# Antibody changes against a GRF-like zinc ribbon protein

The target is a GRF-like zinc ribbon domain-containing protein from Aspergillus.

Target sequence: MDPTSPHWAIRKAPRCLTCGSETRHRRTSRNNPNGNAGRPLYECTNSKCLKFSCFGDMRGVLMENPACNCSSLLHSRLQIAGRDRQYPRALHYTCAVGRCSYFSYLTNERDEKIIYTDPILAPAEMARRGL

Starting antibody Fv, numbered sequentially along each chain: VH: QVQLVQSGAEVKKPGASVKVSCKASGYTFTNSVISWVRQAPGQGLEWMGVIKVDGTTRYAQKLQGRVTMTTDTSTSTAYMELRSLRSDDTAVYYCARRFFVGMDVWGQGTTVTVSS VL: DIQMTQSPSSLSASVGDRVTITCRASEDVDITLSWYQQKPGKAPKLLIYAIDFLHTGVPSRFSGSGSGTDFTLTISSLQPEDFATYYCQQNYEQSTFGQGTKLEIK

Structure prediction before any mutation:
């Protein structure tokens, strides 16, 4: 199985870390501007929450990623921050399975946040780049 | 190519300690997660614990208090120390690199024999 | 601790056979189920991770399936090099291995 494929890999929906409600299968909008169009994800089912939990594929789950903080110390997922975030397009790590709130910016040797400045490509091309 | 190379075989007496090294090469060690697994003669695999390079550890409950796992990022090496050895600690000890939920690269194994 | 119970403990099969090995967890382990092959005197090799993801270089005759507590490793057409001991592993909490399944030629 090619881990860069954008198919469903994570089968058990996590619980929402904000409100504890169940999450459900969703896909990102066709118009997603960060190379995630149509990408599988889990989203909170609580109508007063509706927060994103995690992507459902293996995109961005790389060997060099730090482990998250969940009890099994799983590898994190590398992602590009959306435009609504404090540092738009900043590369960051989050729990790949949505079970803990691990978050860390990817930084260079000088501890500077790495910003994705290349063109945003189709999902398959972004996956080949490890994003 | 990615490799984990372990220290050589050890013979110990009951009550002693053993420290097995696991040197990683061919990948960036600084975010690595290394698991330790042992296998007594003729027996199955037994998980001993896991260490994140930042020092975070999780140990098997039965070994809690007797095992210490550490890393040295300057030499890309993980260590497992088992104290107060008993004859039933005789086993082959493996280190393995974690990838997601599995262990994708294994060391060659280190035989530790505990005998009086 | 989450106990992992493999079935059968051993089996005999012929080249070309379809083989299934099962693994049952004492509680839901999510996607944290992996399968390993071990030959005598060698370190284990990862076959399958996250229930059904085939590790790089593993032949497509190996497949995994299951969910929650019940998991299966399948070898669709047994080859001479597949005679080995197979282990499942959960990595949800305090990782544990199944007791192993020895696959012998008959």
């Amino acid at each position: 199985m090619d881990p860069t494929s954008p198919h469903w890999a994570i089968r058990k929906a996590p619980r929402c870390l904000t409100c504890g409600s169940e999450t459900r299968h969703r896909r990102t909008s066709r118009n997603n501007p960060n190379g995630n169009a149509g990408r599988p994800l889990y989203e909170c089912t609580n109508s007063k929450c509706l927060k994103f939990s995690c992507f459902g594929d293996m995109r961005g789950v790389l060997m060099e990623n730090p482990a998250c903080n969940c009890s099994s110390l799983l590898h994190s997922r590398l992602q590009i921050a959306g435009r609504d975030r404090q540092y738009p397009r900043a590369l960051h790590y989050t729990c790949a399975v949505g079970r803990c709130s691990y978050f860390s910016y990817l930084t260079n040797e000088r501890d500077e946040k790495i910003i994705y400045t290349d063109p945003i490509l189709a999902p398959a091309e972004m996956a080949r780049r490890g994003l | 190519q990615v490799q984990l190379v372990q220290s050589g075989a050890e013979v110990k007496k009951p009550g002693a300690s053993v420290k097995v090294s696991c040197k990683a090469s061919g990948y960036t060690f600084t975010n690595s997660v290394i698991s330790w697994v042992r296998q007594a003669p003729g027996q199955g695999l037994e998980w001993m614990g896991v260490i994140k390079v930042d020092g975070t550890t999780r140990y098997a409950q039965k070994l809690q208090g007797r095992v210490t796992m550490t890393t040295d990022t300057s030499t890309s090496t993980a260590y497992m120390e088992l104290r107060s050895l008993r004859s039933d600690d005789t086993a082959v000890y493996y280190c393995a690199r974690r990838f997601f939920v599995g262990m994708d690269v294994w060391g060659q194994g280190t035989t530790v024999t505990v005998s009086s | 601790d989450i106990q992992m119970t493999q079935s059968p403990s051993s089996l005999s099969a012929s080249v070309g056979d379809r083989v299934t090995i099962t693994c049952r967890a004492s509680e839901d382990v999510d996607i944290t189920l992996s399968w390993y092959q071990q030959k005598p005197g060698k370190a284990p090799k990862l076959l399958i991770y996250a229930i059904d993801f085939l590790h790089t270089g593993v032949p497509s005759r190996f497949s995994g399936s299951g969910s929650g507590t019940d998991f299966t490793l399948t070898i669709s057409s047994l080859q001479p090099e597949d005679f080995a001991t197979y282990y499942c592993q959960q990595n949800y909490e305090q990782s544990t291995f199944g007791q192993g399944t020895k696959l012998e030629i008959k």

All structures and binding changes described here are computed, not measured.

## Heavy CDR3 and the light-chain loops

Does heavy Phe100Leu + light Thr32Val improve on the starting design? Heavy Phe100 rests on target Met58 and Val61, while light Thr32 grazes target Arg99.

Prediction: No, a large regression. The mutant has no reliably modelled position on the target, so contacts cannot explain the loss.

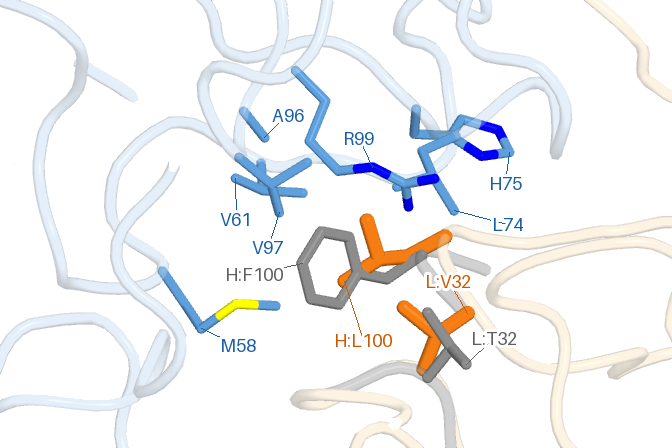
Heavy Phe100Leu + light Thr32Val near target Met58, Val61 and Arg99, with old side chains gray, new ones orange and target residues blue. Only one of the repeated predictions is pictured each time, with dashes for its possible hydrogen bonds; only those that persist from model to model count as bonds in the text.

If we introduce heavy Arg98Gln + light Ile31Phe, should we expect improvement? Heavy Arg98 hydrogen-bonds to the target's Ser72 backbone, and light Ile31 lies against target Ile10.

Prediction: Yes, improvement is expected, and both changes carry forward. Glutamine keeps the bond, while phenylalanine spans target Ile10 and Val97. Wider hydrophobic coverage may help, as may shedding positive charge against a basic target.

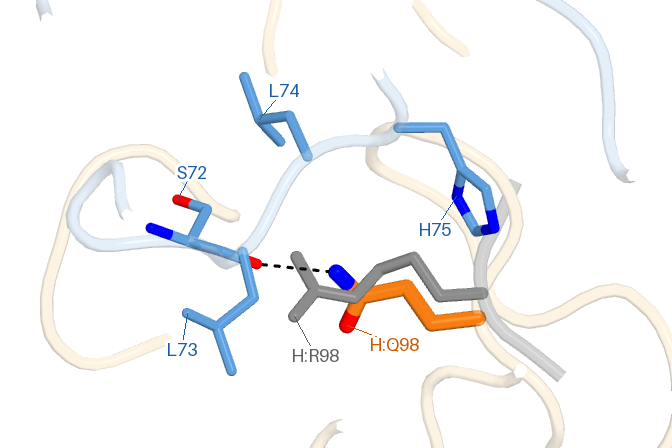
Heavy Arg98Gln beside target Ser72, Leu73, Leu74 and His75.

How does heavy Arg97Thr + light Tyr92Asp affect binding? Heavy Arg97 contacts target Met63. Light Tyr92 hydrogen-bonds with target Lys12, Ser71 and Ser72 and leans on Arg99.

Prediction: It leaves binding much as in the best design so far, and is set aside. Threonine still meets target Met63. Aspartate bonds to target Ser71 and forms a salt bridge with Arg99, perhaps offsetting the lost tyrosine contacts.

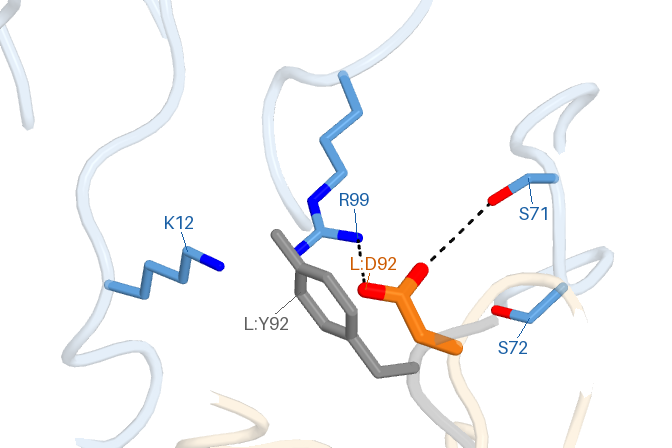
Light Tyr92Asp with target Lys12, Ser71, Ser72 and Arg99.

Does the antibody bind better with light Asn91Leu? The asparagine's backbone hydrogen-bonds to target Ser72.

Prediction: No, worse, so asparagine stays. The bond survives, but heavy Lys52 leaves target Leu73 and light Gly66 loses a bond to target Arg11. Branched leucine may fit awkwardly and shift the interface.

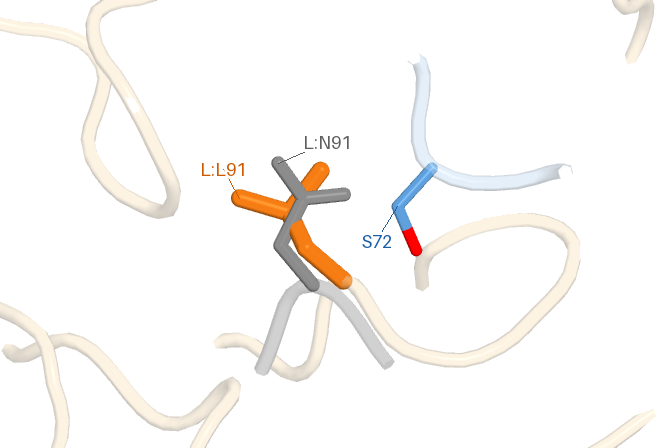
Light Asn91Leu beside target Ser72.

Does heavy Phe100Leu + light Asn91Ala represent an improvement? Heavy Phe100 now covers target Met58, Val61 and Leu74, and its backbone bonds to His75. Light Asn91 bonds to target Ser72.

Prediction: No, a regression, and neither change is kept. Leucine misses target Leu74, and alanine loses the Ser72 bond. Either smaller side chain could leave the interface underfilled.

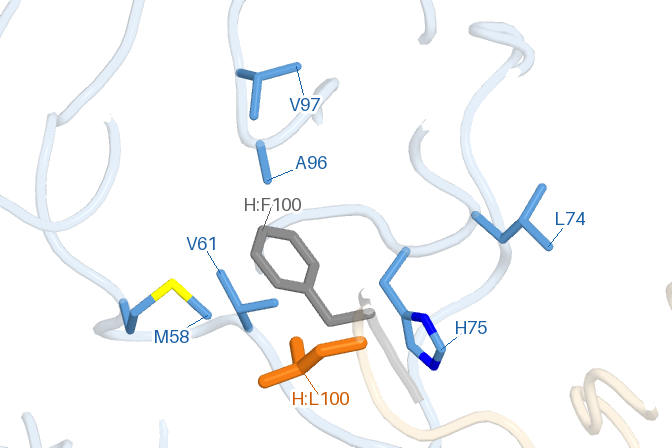
Heavy Phe100Leu among target Met58, Val61, Leu74 and His75.

## The heavy-chain loops

Should we expect a gain from heavy Arg58Glu + heavy Phe100Tyr? Heavy Arg58 bonds to the target's Asn69 backbone and lies along Leu73. Heavy Phe100 covers target Met58, Val61 and Leu74.

Prediction: No, expect a steep decline, so both are dropped. Glutamate loses both arginine contacts, and tyrosine trades target Met58 and Leu74 for His75. Glutamate cannot donate arginine's hydrogen bond, and tyrosine's hydroxyl may suit the hydrophobic patch poorly.

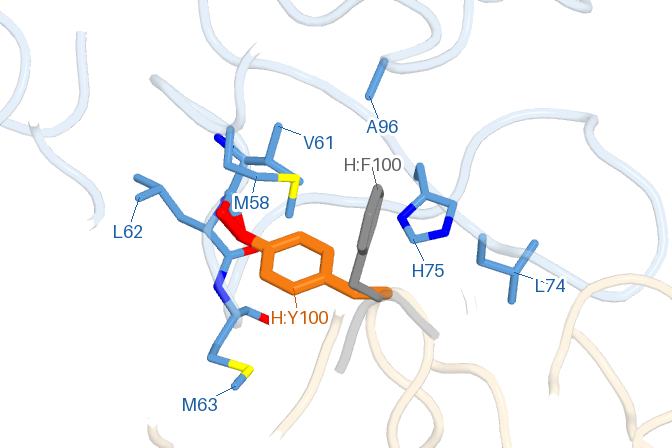
Heavy Phe100Tyr with target Met58, Val61, Leu74 and His75.

What does heavy Gln98Ser + heavy Phe99Val do to binding? Heavy Gln98 bonds to the target's Ser72 backbone, and heavy Phe99 spans target Val61, Leu62 and Met63.

Prediction: It erodes binding and is discarded. Serine loses the bond. Valine touches target Met63 and His75 but misses Val61 and Leu62. Both replacements are probably too short.

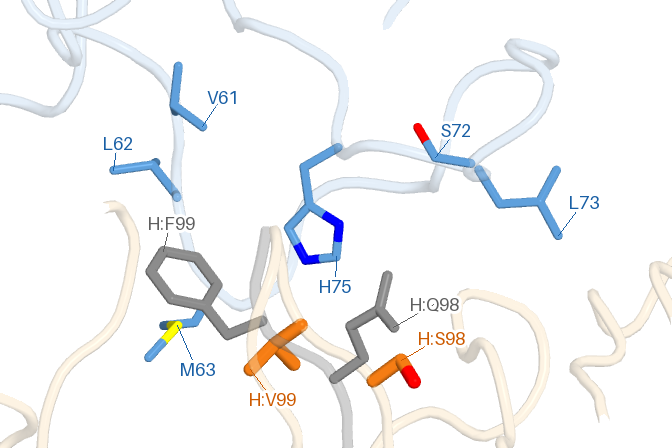
Heavy Gln98Ser + heavy Phe99Val near target Val61, Leu62, Met63 and Ser72.

## The target's basic and hydrophobic patches

Is binding better with light Asp30Phe + light Tyr92Lys? Light Asp30 bonds to the backbone of target Arg11 and Lys12 and forms a salt bridge with Arg99. Light Tyr92 contacts target Lys12, Ser71, Ser72 and Arg99.

Prediction: No, about the same, and the pair is not adopted. Phenylalanine rests on target Lys12, and lysine keeps only a backbone bond to Ser72. New packing elsewhere, including heavy Phe100 on target Ile10, may compensate for the lost polar contacts.

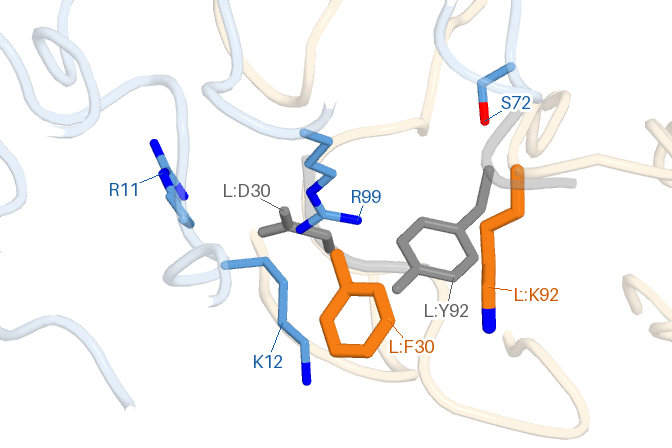
Light Asp30Phe + light Tyr92Lys with target Arg11, Lys12, Ser72 and Arg99.

Is the heavy Phe99Met mutant an improvement? The phenylalanine lies across target Val61, Leu62 and Met63.

Prediction: No, a regression, so phenylalanine stays. Methionine reaches only target Met63, and heavy Lys52 and Arg58 slip off target Leu73. As valine also hinted, this surface seems to need a broad ring rather than just any hydrophobic group.

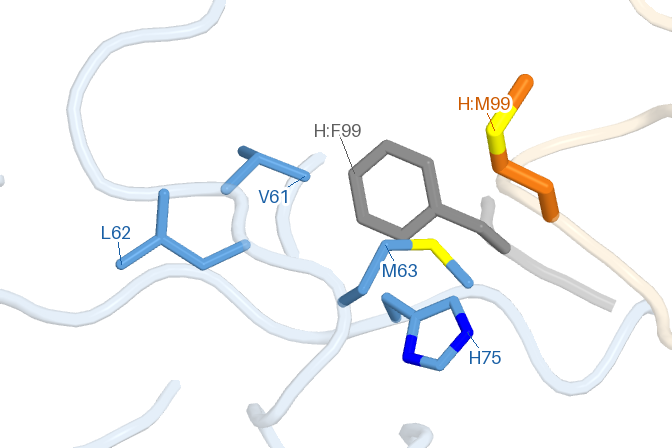
Heavy Phe99Met against target Val61, Leu62, Met63 and His75.

If we introduce heavy Asp104Leu + light Phe53Asn, should the antibody improve? Heavy Asp104 skims target Met63. In light CDR2, Phe53 contacts target Met1, Pro3, His7, Ala9 and Met58.

Prediction: No, expect a decline, and both are left behind. Leucine remains peripheral, while asparagine only brushes target Met1 and His7. Losing the ring's largely nonpolar packing is the likelier cause, though neither change is tested alone.

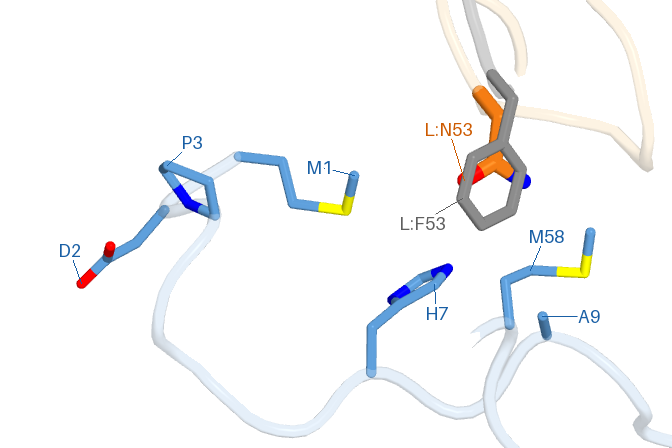
Light Phe53Asn near target Met1, Pro3, His7, Ala9 and Met58.

How does heavy Phe100Ile + light Asp30Gly alter binding? Heavy Phe100 contacts target Met58, Val61, Leu74 and His75, while light Asp30 engages target Arg11, Lys12 and Arg99.

Prediction: It leaves binding roughly as is, so the best design so far stands. Isoleucine retains only target Met58 and Val61, and glycine makes little contact. New bonds from light Asp28 to target Lys12 and heavy Gln98 to target Leu73 may make up the difference.

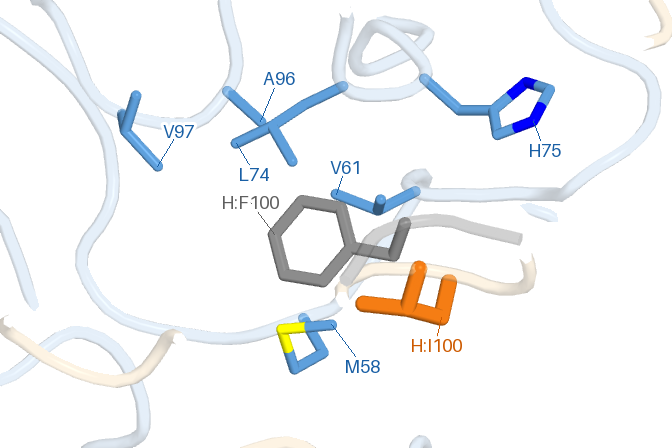
Heavy Phe100Ile with target Met58, Val61, Leu74 and His75.

## Light CDR3 and its surroundings

Does the antibody bind better with light Ile51Thr + light Glu93Asp? Light Ile51 rests against target Arg11, and light Glu93 only skirts target Ser71 and Ser72.

Prediction: Yes, better, and both changes are retained. Threonine makes no lasting contact, aspartate hydrogen-bonds to target Ser71, and heavy Phe100 gains target Ala96. The shorter acid may be better placed for that bond, though credit belongs to the pair.

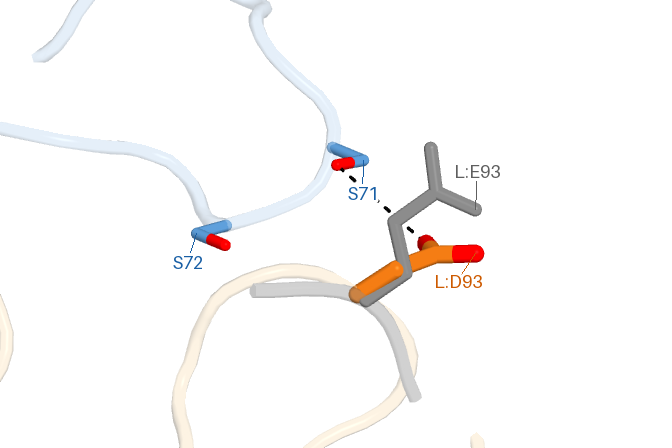
Light Glu93Asp beside target Ser71 and Ser72.

Does light Asn91Phe improve on the best design so far? Light Asn91 still bonds to target Ser72 through its backbone.

Prediction: Yes, an improvement, which carries forward. The bond persists, and heavy Phe99, Phe100 and Val101 gain target His75, Val97 and Leu74, respectively. The effect looks indirect: a flat ring may brace heavy CDR3 in a way leucine, tried on an earlier design, does not.

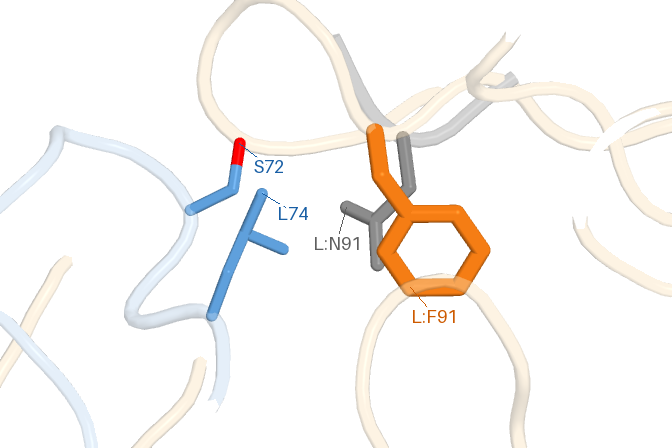
Light Asn91Phe near target Ser72 and Leu74.

Should we expect heavy Phe100Met + light Tyr92Gly to help? Heavy Phe100 now covers target Met58, Val61, Leu74, Ala96 and Val97. Light Tyr92 both bonds with and lies against target Lys12 and Arg99.

Prediction: No, expect a large decline, and the mutant is dropped. Methionine misses target Ala96 and Val97, and glycine loses Lys12 and Arg99. Removing both rings probably costs packing, and glycine may also loosen its loop.

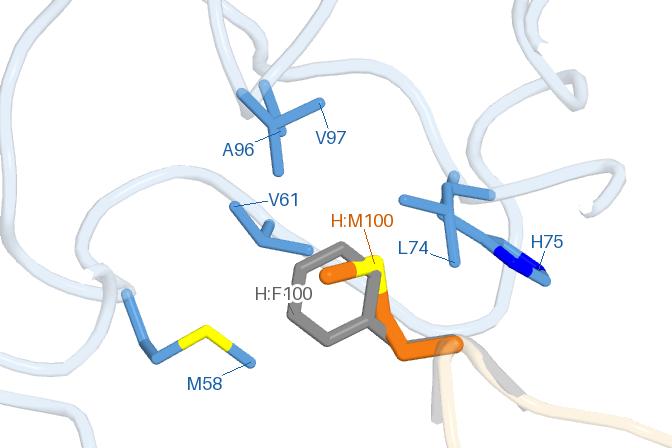
Heavy Phe100Met among target Met58, Val61, Leu74, Ala96 and Val97.

## What this target wants

The best design overall carries heavy Arg98Gln + light Ile31Phe + light Ile51Thr + light Asn91Phe + light Glu93Asp. It is predicted to bind far better than the start, with a confidently modelled interface.

Final sequence: VH: QVQLVQSGAEVKKPGASVKVSCKASGYTFTNSVISWVRQAPGQGLEWMGVIKVDGTTRYAQKLQGRVTMTTDTSTSTAYMELRSLRSDDTAVYYCARQFFVGMDVWGQGTTVTVSS VL: DIQMTQSPSSLSASVGDRVTITCRASEDVDFTLSWYQQKPGKAPKLLIYATDFLHTGVPSRFSGSGSGTDFTLTISSLQPEDFATYYCQQFYDQSTFGQGTKLEIK

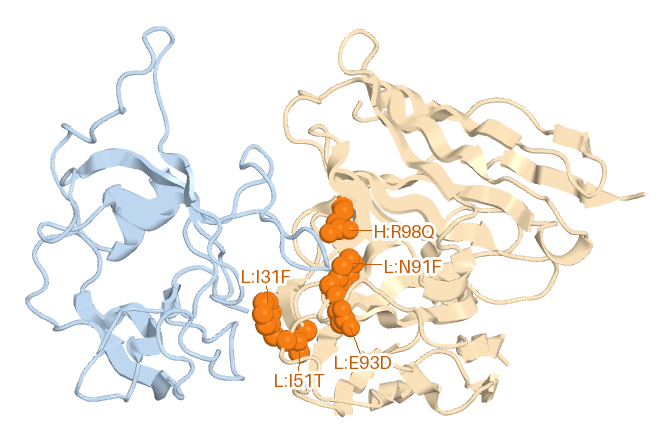
The final complex, with the target pale blue, the antibody pale orange and side chains that differ from the start as orange spheres.

The predictions favor aromatic coverage of the target's hydrophobic surface: heavy Phe99 on target Val61 to Met63, heavy Phe100 on target Met58, Leu74 and Val97, light Phe31 on target Ile10 and Val97, and light Phe53 on target His7 and Met58. They also favor phenylalanine at light 91, apparently as support. The clearest evidence is at heavy 99 and light 91, where changes are tested alone.

Along target Ala67 to Ser72, the predictions favor hydrogen-bonding side chains: heavy Lys52, Arg58 and Gln98, and light Asp93. Light 30 and 92, facing the basic patch, are more forgiving, as is heavy 97.

The predictions argue against methionine at heavy 99 and leucine at light 91. Paired changes also caution against shortening heavy 98 or 99, an acid at heavy 58, asparagine at light 53 and glycine at light 92. No mutant that replaces heavy Phe100 is predicted to improve binding, although one with isoleucine breaks even.